Substitutions in a nanobody against a bacterial NusB/RsmB/TIM44 domain-containing protein

The target was a bacterial NusB/RsmB/TIM44 domain-containing protein, possibly just one domain of it. The site was mostly helical and had three parts: a stretch from K8 to E22, a segment from D57 to I62, and a helix end and loop from Q92 to S96.

Target sequence: MLPIKKFKDALLEMYEAEARGEMKILMNSENELIKTFLENREKIDKLISETLGRKLDSIIPIEKCIIRISLSALILGEKLEDVIRSTKRLSQLYCSTNSHKFLIASILKIKEKIENP

The binder was a 121-residue nanobody, numbered here sequentially along the chain, as is the target.

Starting nanobody: QVQLQESGGGLVQPGGSLRLSCAASGRTDSARAMSWFRQAPGKEREFVATAFLSTGGTFYADSVQGRFTVSRDNAKNTVYLQMNSLKPEDTAVYYCAILALTSSGTYRFYWGQGTQVTVSS

The predicted pose of the binder on its target:
């Protein structure tokens, strides 16, 4: 089980890259969540936009980053229950009151789409 | 369009304190977060802190956690960065950035011009 600090550190790195408009700054990251995201970026981002029916830049960056990181944790082999718990903690710290509902529903819908194409 | 003006920079001794301000004007009703970044000479711009406007939540880089505090004054559309226990490594130009929702339904960051902070004996 990855500790919440690993998720928070990944979130910081990805949010910084989003704000700068420079995803290349993530290439030197030692965080396995960031590495997993970069290895699967095109697939992850396509799944987010297609499953949610929205342009990526219509999703508020903090929520988009959390979805990317949570999906990366699932790809890395983390249990769904543990990923949901970490997602809720990140949402409570950084997002609007009902964001956790959106985030969890999004993760579940994307995971289902991967499993039942 | 949103315009940002930073202020409060200056010269301070190690261990000292400074308070930066970022005043937003223009179409501020679409603002969702206000952030501080910094850029030291010869280095990449790096994240410092964010205040999320809907929740009041905050997000800090590890290097400033416990020393810097971001806060906001809703009445003035202003965000502050209180910097305590300053170190020479904190020397940089500090930029304010605002995350806002555009009329086309997309999110964009808008940047201020920066204020210089110098920590030196």
């Amino acid at each position: 089980m990855l500790p919440i600090k690993k998720f928070k550190d990944a979130l910081l790195e990805m949010y910084e890259a989003e704000a700068r408009g420079e995803m290349k700054i993530l290439m030197n990251s030692e965080n396995e969540l960031i590495k997993t995201f970069l290895e699967n970026r095109e697939k992850i981002d396509k799944l987010i936009s297609e499953t949610l029916g929205r342009k990526l830049d219509s999703i508020i960056p903090i929520e988009k980053c959390i979805i990317r990181i949570s999906l990366s944790a699932l790809i890395l082999g983390e249990k769904l229950e543990d990923v949901i718990r970490s997602t809720k903690r990140l949402s409570q710290l950084y997002c609007s009151t009902n964001s956790h509902k959106f985030l969890i529903a999004s993760i579940l819908k994307i995971k289902e789409k991967i499993e039942n194409p | 369009q949103v315009q940002l003006q930073e202020s409060g920079g200056g010269l301070v001794q190690p261990g000292g304190s400074l308070r930066l301000s970022c005043a937003a004007s223009g179409r501020t009703d679409s603002a969702r977060a206000m952030s501080w970044f910094r850029q030291a000479p010869g280095k990449e711009r790096e994240f410092v802190a964010t205040a999320f406007l809907s929740t009041g939540g905050t997000f800090y880089a590890d290097s400033v956690q416990g020393r810097f505090t971001v806060s906001r004054d809703n009445a003035k559309n202003t965000v502050y960065l209180q910097m305590n226990s300053l170190k020479p490594e904190d020397t940089a130009v500090y930029y304010c950035a605002i995350l806002a929702l555009t009329s086309s339904g997309t999110y964009r960051f808008y940047w201020g011009q920066g204020t210089q902070v110098t920590v030196s004996s």

All structures were computed, and every outcome is a prediction drawn from those modelled interfaces, with nothing measured. Each step changed the template, meaning the best design up to that point, and was compared with it.

Step 1 was R32K+L99N, and scoring suggested better binding to the target. In CDR1, the arginine at 32 had rested against the target's I60, and lysine did the same. In CDR3, leucine 99 had touched the target's I60 and P61, while the more polar asparagine kept only P61. Elsewhere, the binder's F37 gained contact with the target's E16 and R20, and the binder's T55 formed a hydrogen bond to the backbone of target L93. The binder's D62 also no longer sat near the like charge of target D9. The nanobody may have settled into a better position, though neither substitution can be credited alone. Both went into the template.

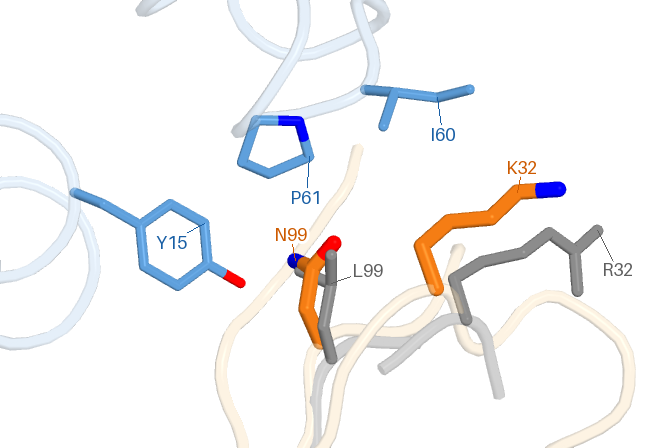
R32K and L99N near the target's Y15, I60 and P61, with old side chains in gray, new ones in orange and target residues in blue. Each close-up shows one of several predicted models, with close polar atoms joined by dashes; some don't hold up in repeat predictions, and the text doesn't count them.

Step 2, F59L+Y107L, behaved as a badly compromised binder in the prediction. The CDR2 phenylalanine had covered the target's L11, L12 and Y94, and leucine traded L11 for Y15. The CDR3 tyrosine had lain along target residues S58 to P61. Leucine there kept just P61 and the backbone hydrogen bond with target D57. The binder's F47 and T50 picked up the target's Y15, but its T55 lost the bond to L93. Replacing two broad rings with smaller side chains probably cost useful surface, in unknown shares. The template was unchanged.

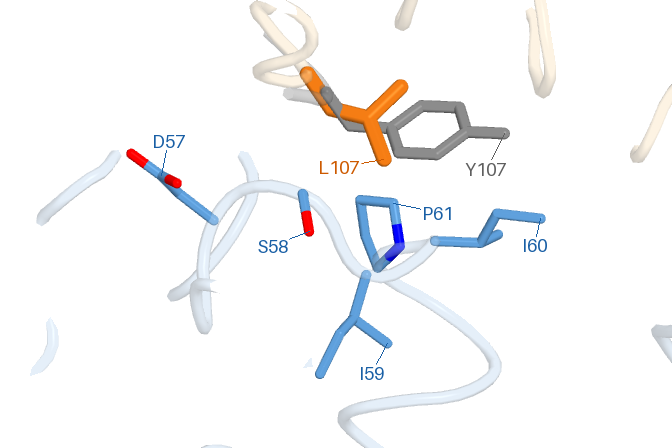
Y107L beside the target's D57, S58, I59, I60 and P61.

Step 3 put K32L+T106Y on the binder, and predicted affinity decreased relative to the template. Leucine 32 still met the target's I60. In CDR3, threonine 106 had touched only target D57, whereas tyrosine also reached the target's S58 and K55 and hydrogen bonded to the latter. Meanwhile the binder's F37 lost target E16, and its S54 lost its packing against target S96. The larger residue may have gained its contacts at the expense of the fit elsewhere, but the lost charge at 32 could also have mattered. The pair was dropped.

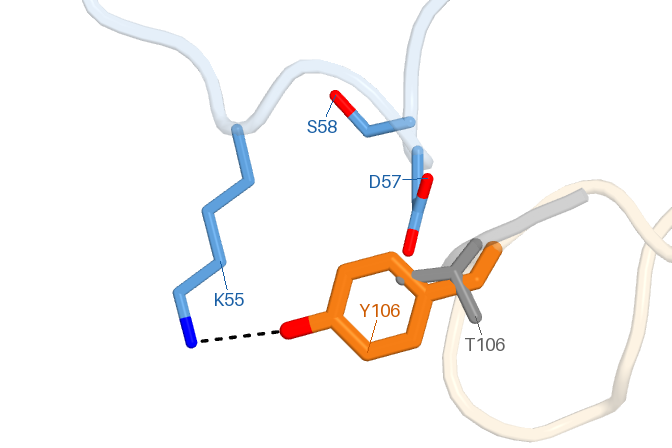
T106Y with the target's K55, D57 and S58.

For the A33S variant in step 4, the predicted affinity improved. This CDR1 alanine had only grazed the target's Y15. Serine sat against that tyrosine and hydrogen bonded to it, and the binder's S54 gained hydrogen bonds to the backbone of target C95 and S96. Serine adds a hydroxyl with very little bulk, which plausibly gave the tyrosine a polar partner without disturbing its neighbors. A33S joined R32K and L99N in the template.

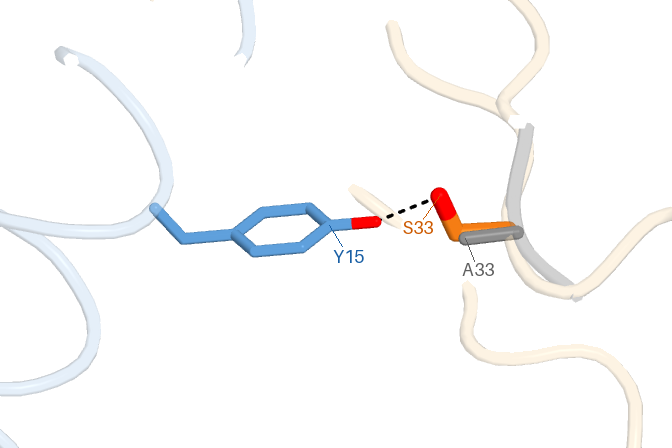
A33S next to the target's Y15.

In step 5, scoring F52Y+F109Q suggested far poorer binding. In the template, F52 of CDR2 lay among the target's Y15, I62 and Y94, and F109 of CDR3 covered its Y15, E18, A19 and P61. The variant could not be placed reliably on the target, so there were no new contacts to read. Both substitutions brought polar groups into largely nonpolar surroundings around Y15, and either might have been responsible. Neither was kept.

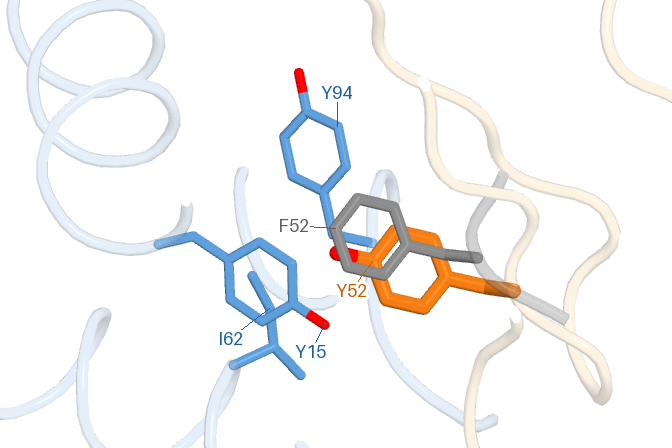
F52Y among the target's Y15, I62 and Y94.

The step 6 variant, T55H+N99Y, was modelled as a much weaker binder. Threonine 55 in CDR2 had fitted against the target's L93, Y94 and C95 and bonded to the L93 backbone, while asparagine 99 had touched target P61. Here too the docking was too uncertain to interpret. Two rings in place of two compact residues may have crowded the interface, but that remained a guess. The template stood.

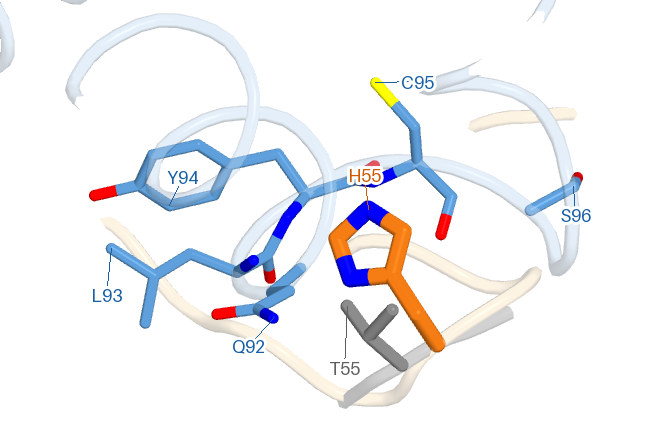
T55H, with the variant laid onto the earlier design's pose, near the target's Q92, L93, Y94, C95 and S96.

With S33T on the binder in step 7, computed affinity fell far below the template's. Threonine kept the hydrogen bond to target Y15 but no longer nestled against it as serine had. The binder's F52 also lost Y15, and its S54 lost both backbone bonds to the target loop. The extra methyl group seemed to disturb the fit around the tyrosine, so the hydrogen bond alone was evidently not enough. Serine stayed.

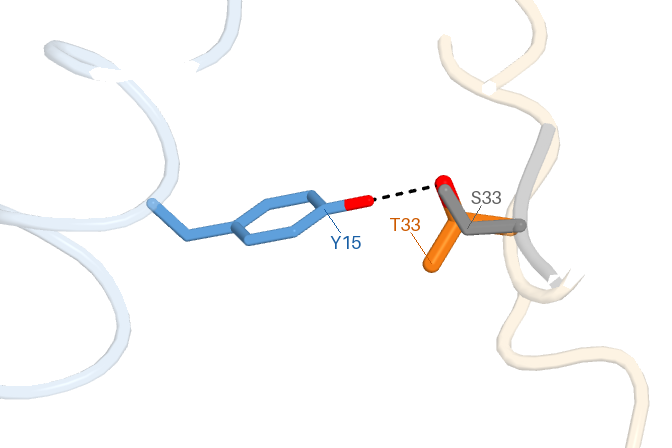
S33T next to the target's Y15.

For G57P+T58R in step 8, the predicted affinity declined sharply. Both CDR2 residues had been marginal contacts, the glycine brushing the target's L93 and Y94 and the threonine brushing Y94. Proline settled against L93, and arginine found no stable partner. The binder lost the packing of S33 against target Y15, the contact of F37 with target E16 and the bond from S54 to target C95. Proline cannot adopt many of the backbone shapes open to glycine, so it may have distorted the loop, though the arginine's effect was not separated. Both were discarded.

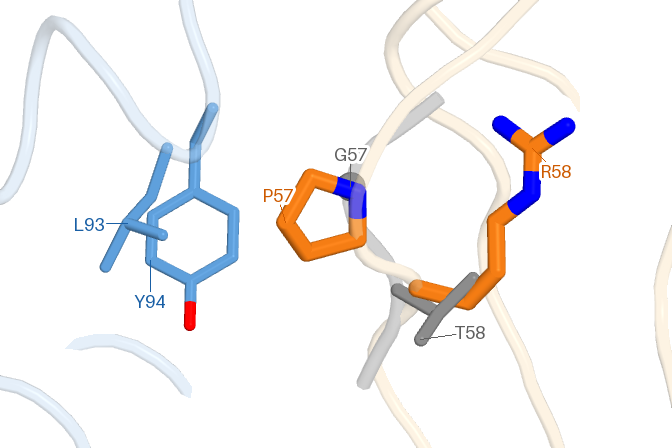
G57P and T58R beside the target's L93 and Y94.

Scoring Y107F in step 9 suggested much poorer binding to the target. Phenylalanine kept everything the tyrosine had, namely the backbone bond with target D57 and the contacts from S58 to P61. The only losses lay elsewhere, in the packing of binder S33 against target Y15 and of binder F37 against target E16. The hydroxyl seemed to matter, perhaps for the shape of CDR3, but the contacts did not explain so large a drop. Tyrosine was retained.

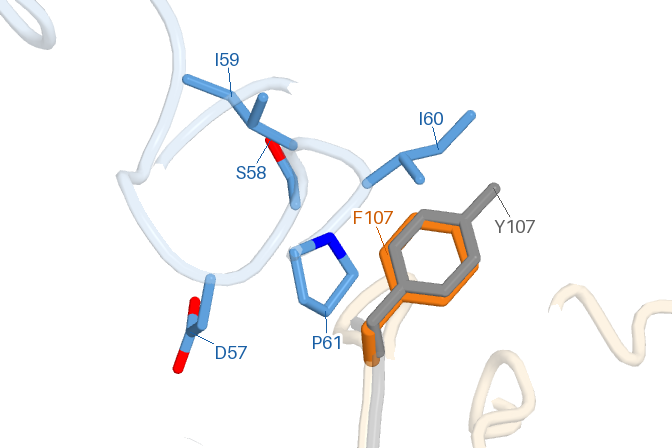
Y107F along the target's D57, S58, I59, I60 and P61.

In step 10, D29S behaved in the prediction as roughly equivalent to the template. Neither aspartate nor serine at this CDR1 position made lasting contact with the target, which would explain why removing the charge did so little. It was not carried forward.

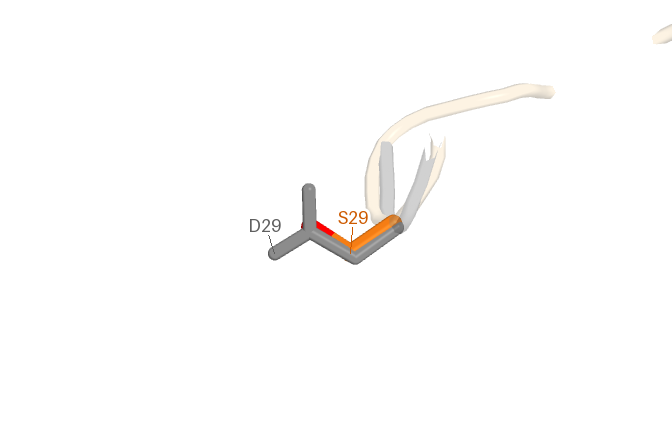
D29S, with no target residue close enough to be drawn.

Step 11 placed S33D on the binder, and modelled affinity decreased. Like serine, aspartate touched target Y15 and hydrogen bonded to it. However, the binder's F52 again lost Y15, and its S54 exchanged two backbone bonds for one hydrogen bond to target S96. Both threonine and aspartate had now separated F52 from the tyrosine, suggesting little room for anything larger than serine, and aspartate's charge may have been a further burden. The template kept S33.

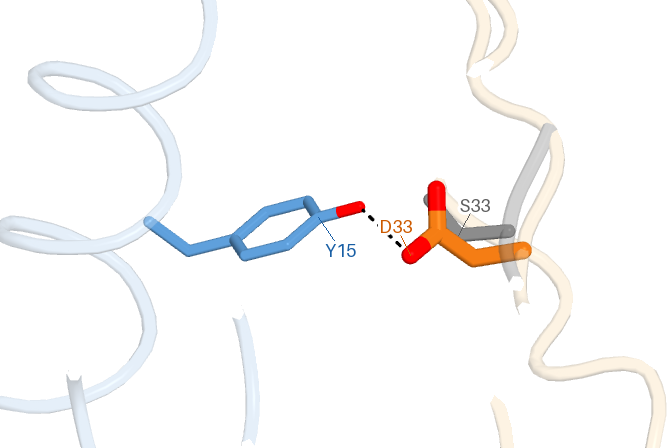
S33D next to the target's Y15.

For L53V in step 12, the predicted affinity held about steady. Neither side chain at this CDR2 position engaged the target consistently. The neighboring S54 made the same exchange of two backbone bonds for one bond to target S96, this time with no clear penalty. Those backbone bonds therefore seemed unlikely to explain the results at position 33 by themselves. Leucine remained in the template.

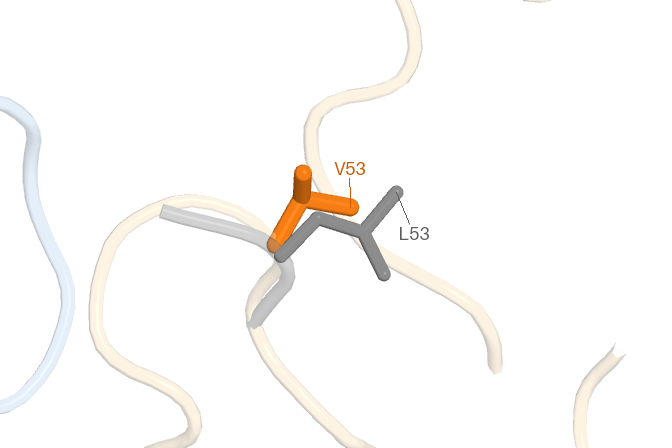
L53V, with no target residue near enough to be shown.

In step 13, scoring S54F+Y107T pointed to far weaker binding. Phenylalanine 54 still touched target S96 but had no hydroxyl to bond with the loop backbone. Threonine 107 kept the backbone pairing with target D57 and added another hydrogen bond to that backbone, yet gave up the target's S58, I59 and I60, keeping P61. Packing was also lost between binder S33 and target Y15 and between binder T55 and target L93, although binder T50 gained Y15. The result fitted a preference for tyrosine at 107, but S54F could have contributed. Neither was adopted.

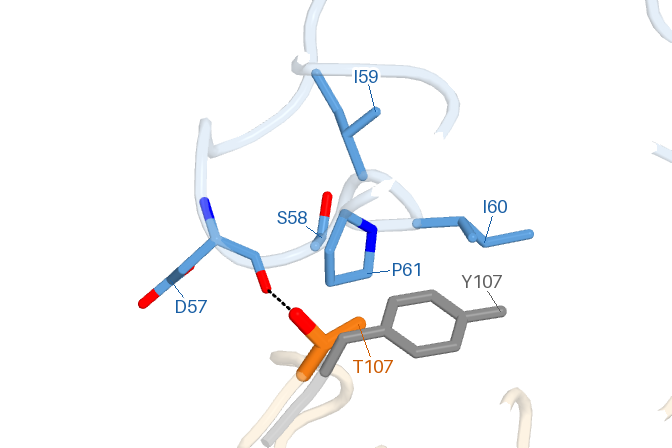
Y107T beside the target's D57, S58, I59, I60 and P61.

The T55E variant of step 14 came out as a compromised binder in the model. Glutamate abandoned threonine's snug contacts with the target's L93, Y94 and C95, along with the L93 backbone bond, and hydrogen bonded to target T97 instead. The binder's G57 gained a backbone bond with L93, but its S33 lost packing against target Y15 and its S54 lost both backbone bonds. A long, charged side chain apparently could not replace a short one fitted to the helix end. Threonine was kept.

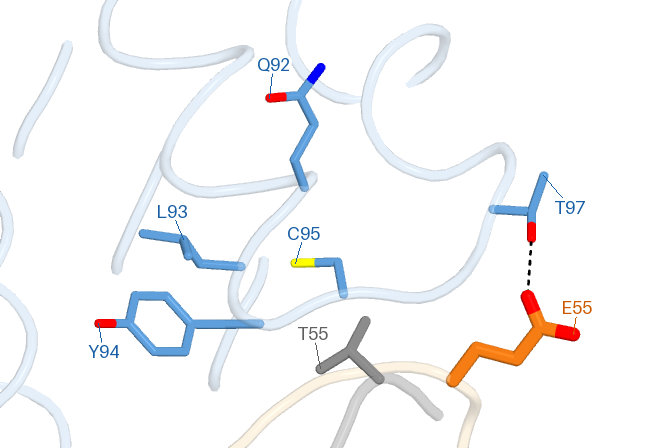
T55E near the target's Q92, L93, Y94, C95 and T97.

With F52I on the binder in step 15, predicted affinity dropped steeply. Phenylalanine had bridged the target's Y15, I62 and Y94, and isoleucine reached only Y94. The binder's F59 picked up Y15 and I62, but its S33 lost packing against Y15, and its S54 and T55 lost their bonds to the target's C95 and L93. Being hydrophobic was apparently insufficient here without the reach and flat shape of the ring. The template did not change.

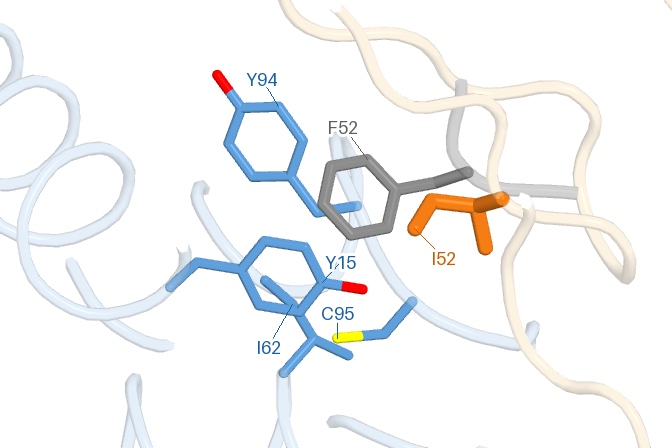
F52I among the target's Y15, I62, Y94 and C95.

For F52Y+F59Y in step 16, the computed affinity declined greatly. The two phenylalanines had together covered the target's L11, L12, Y15, I62 and Y94, and the double tyrosine variant gave no trustworthy binding arrangement. Burying hydroxyls without partners is costly and could account for this. Both variants containing F52Y fared this way, which cast suspicion on it, but it was never tried alone. The pair was not kept.

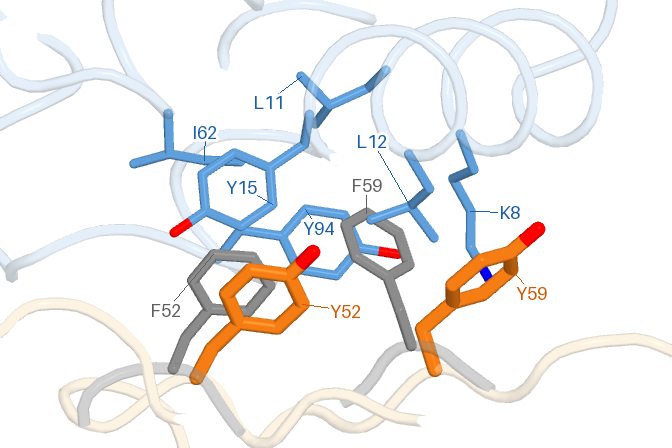
F52Y and F59Y with the target's K8, L11, L12, Y15, I62 and Y94.

The best design overall was the template from step 4, carrying R32K+A33S+L99N. It was predicted to bind far better than the starting nanobody, and its interface was modelled with confidence.

Final nanobody: QVQLQESGGGLVQPGGSLRLSCAASGRTDSAKSMSWFRQAPGKEREFVATAFLSTGGTFYADSVQGRFTVSRDNAKNTVYLQMNSLKPEDTAVYYCAINALTSSGTYRFYWGQGTQVTVSS

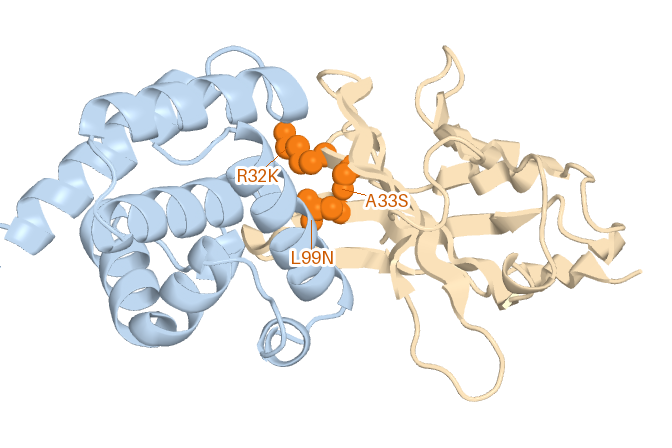
The whole final complex, with the target in pale blue, the binder in pale orange and the side chains that differ from the start as orange spheres.

The predictions favored a close, aromatic fit around the target's Y15 and the nonpolar patch beside it. On the binder, that meant phenylalanine at 52 and a small hydrogen-bonding serine at 33, with the support of F59 and F109, which were changed only in pairs. Along the target's D57 to P61, the predictions favored tyrosine at binder position 107, where even phenylalanine fell well short. Lysine 32 and asparagine 99 were favored together beside the target's I60 and P61. At the target's L93 to S96, short hydroxyl side chains suited binder positions 54 and 55, with the clearer evidence for T55.

The binder's framework also contributed in the model, although it was never varied. Its F37 and F47 lay along the target's L12 to R20, and its E44 and R45 held target R20 by a salt bridge and a backbone hydrogen bond. Binder positions 29 and 53, away from the interface, tolerated the substitutions tried. The predictions argued against anything larger than serine at 33, a long charged residue at 55, and shrinking the interface rings or making the phenylalanines polar. They also gave no support to a proline and arginine pair at 57 and 58, or to bulkier residues that added a local contact while the fit loosened elsewhere.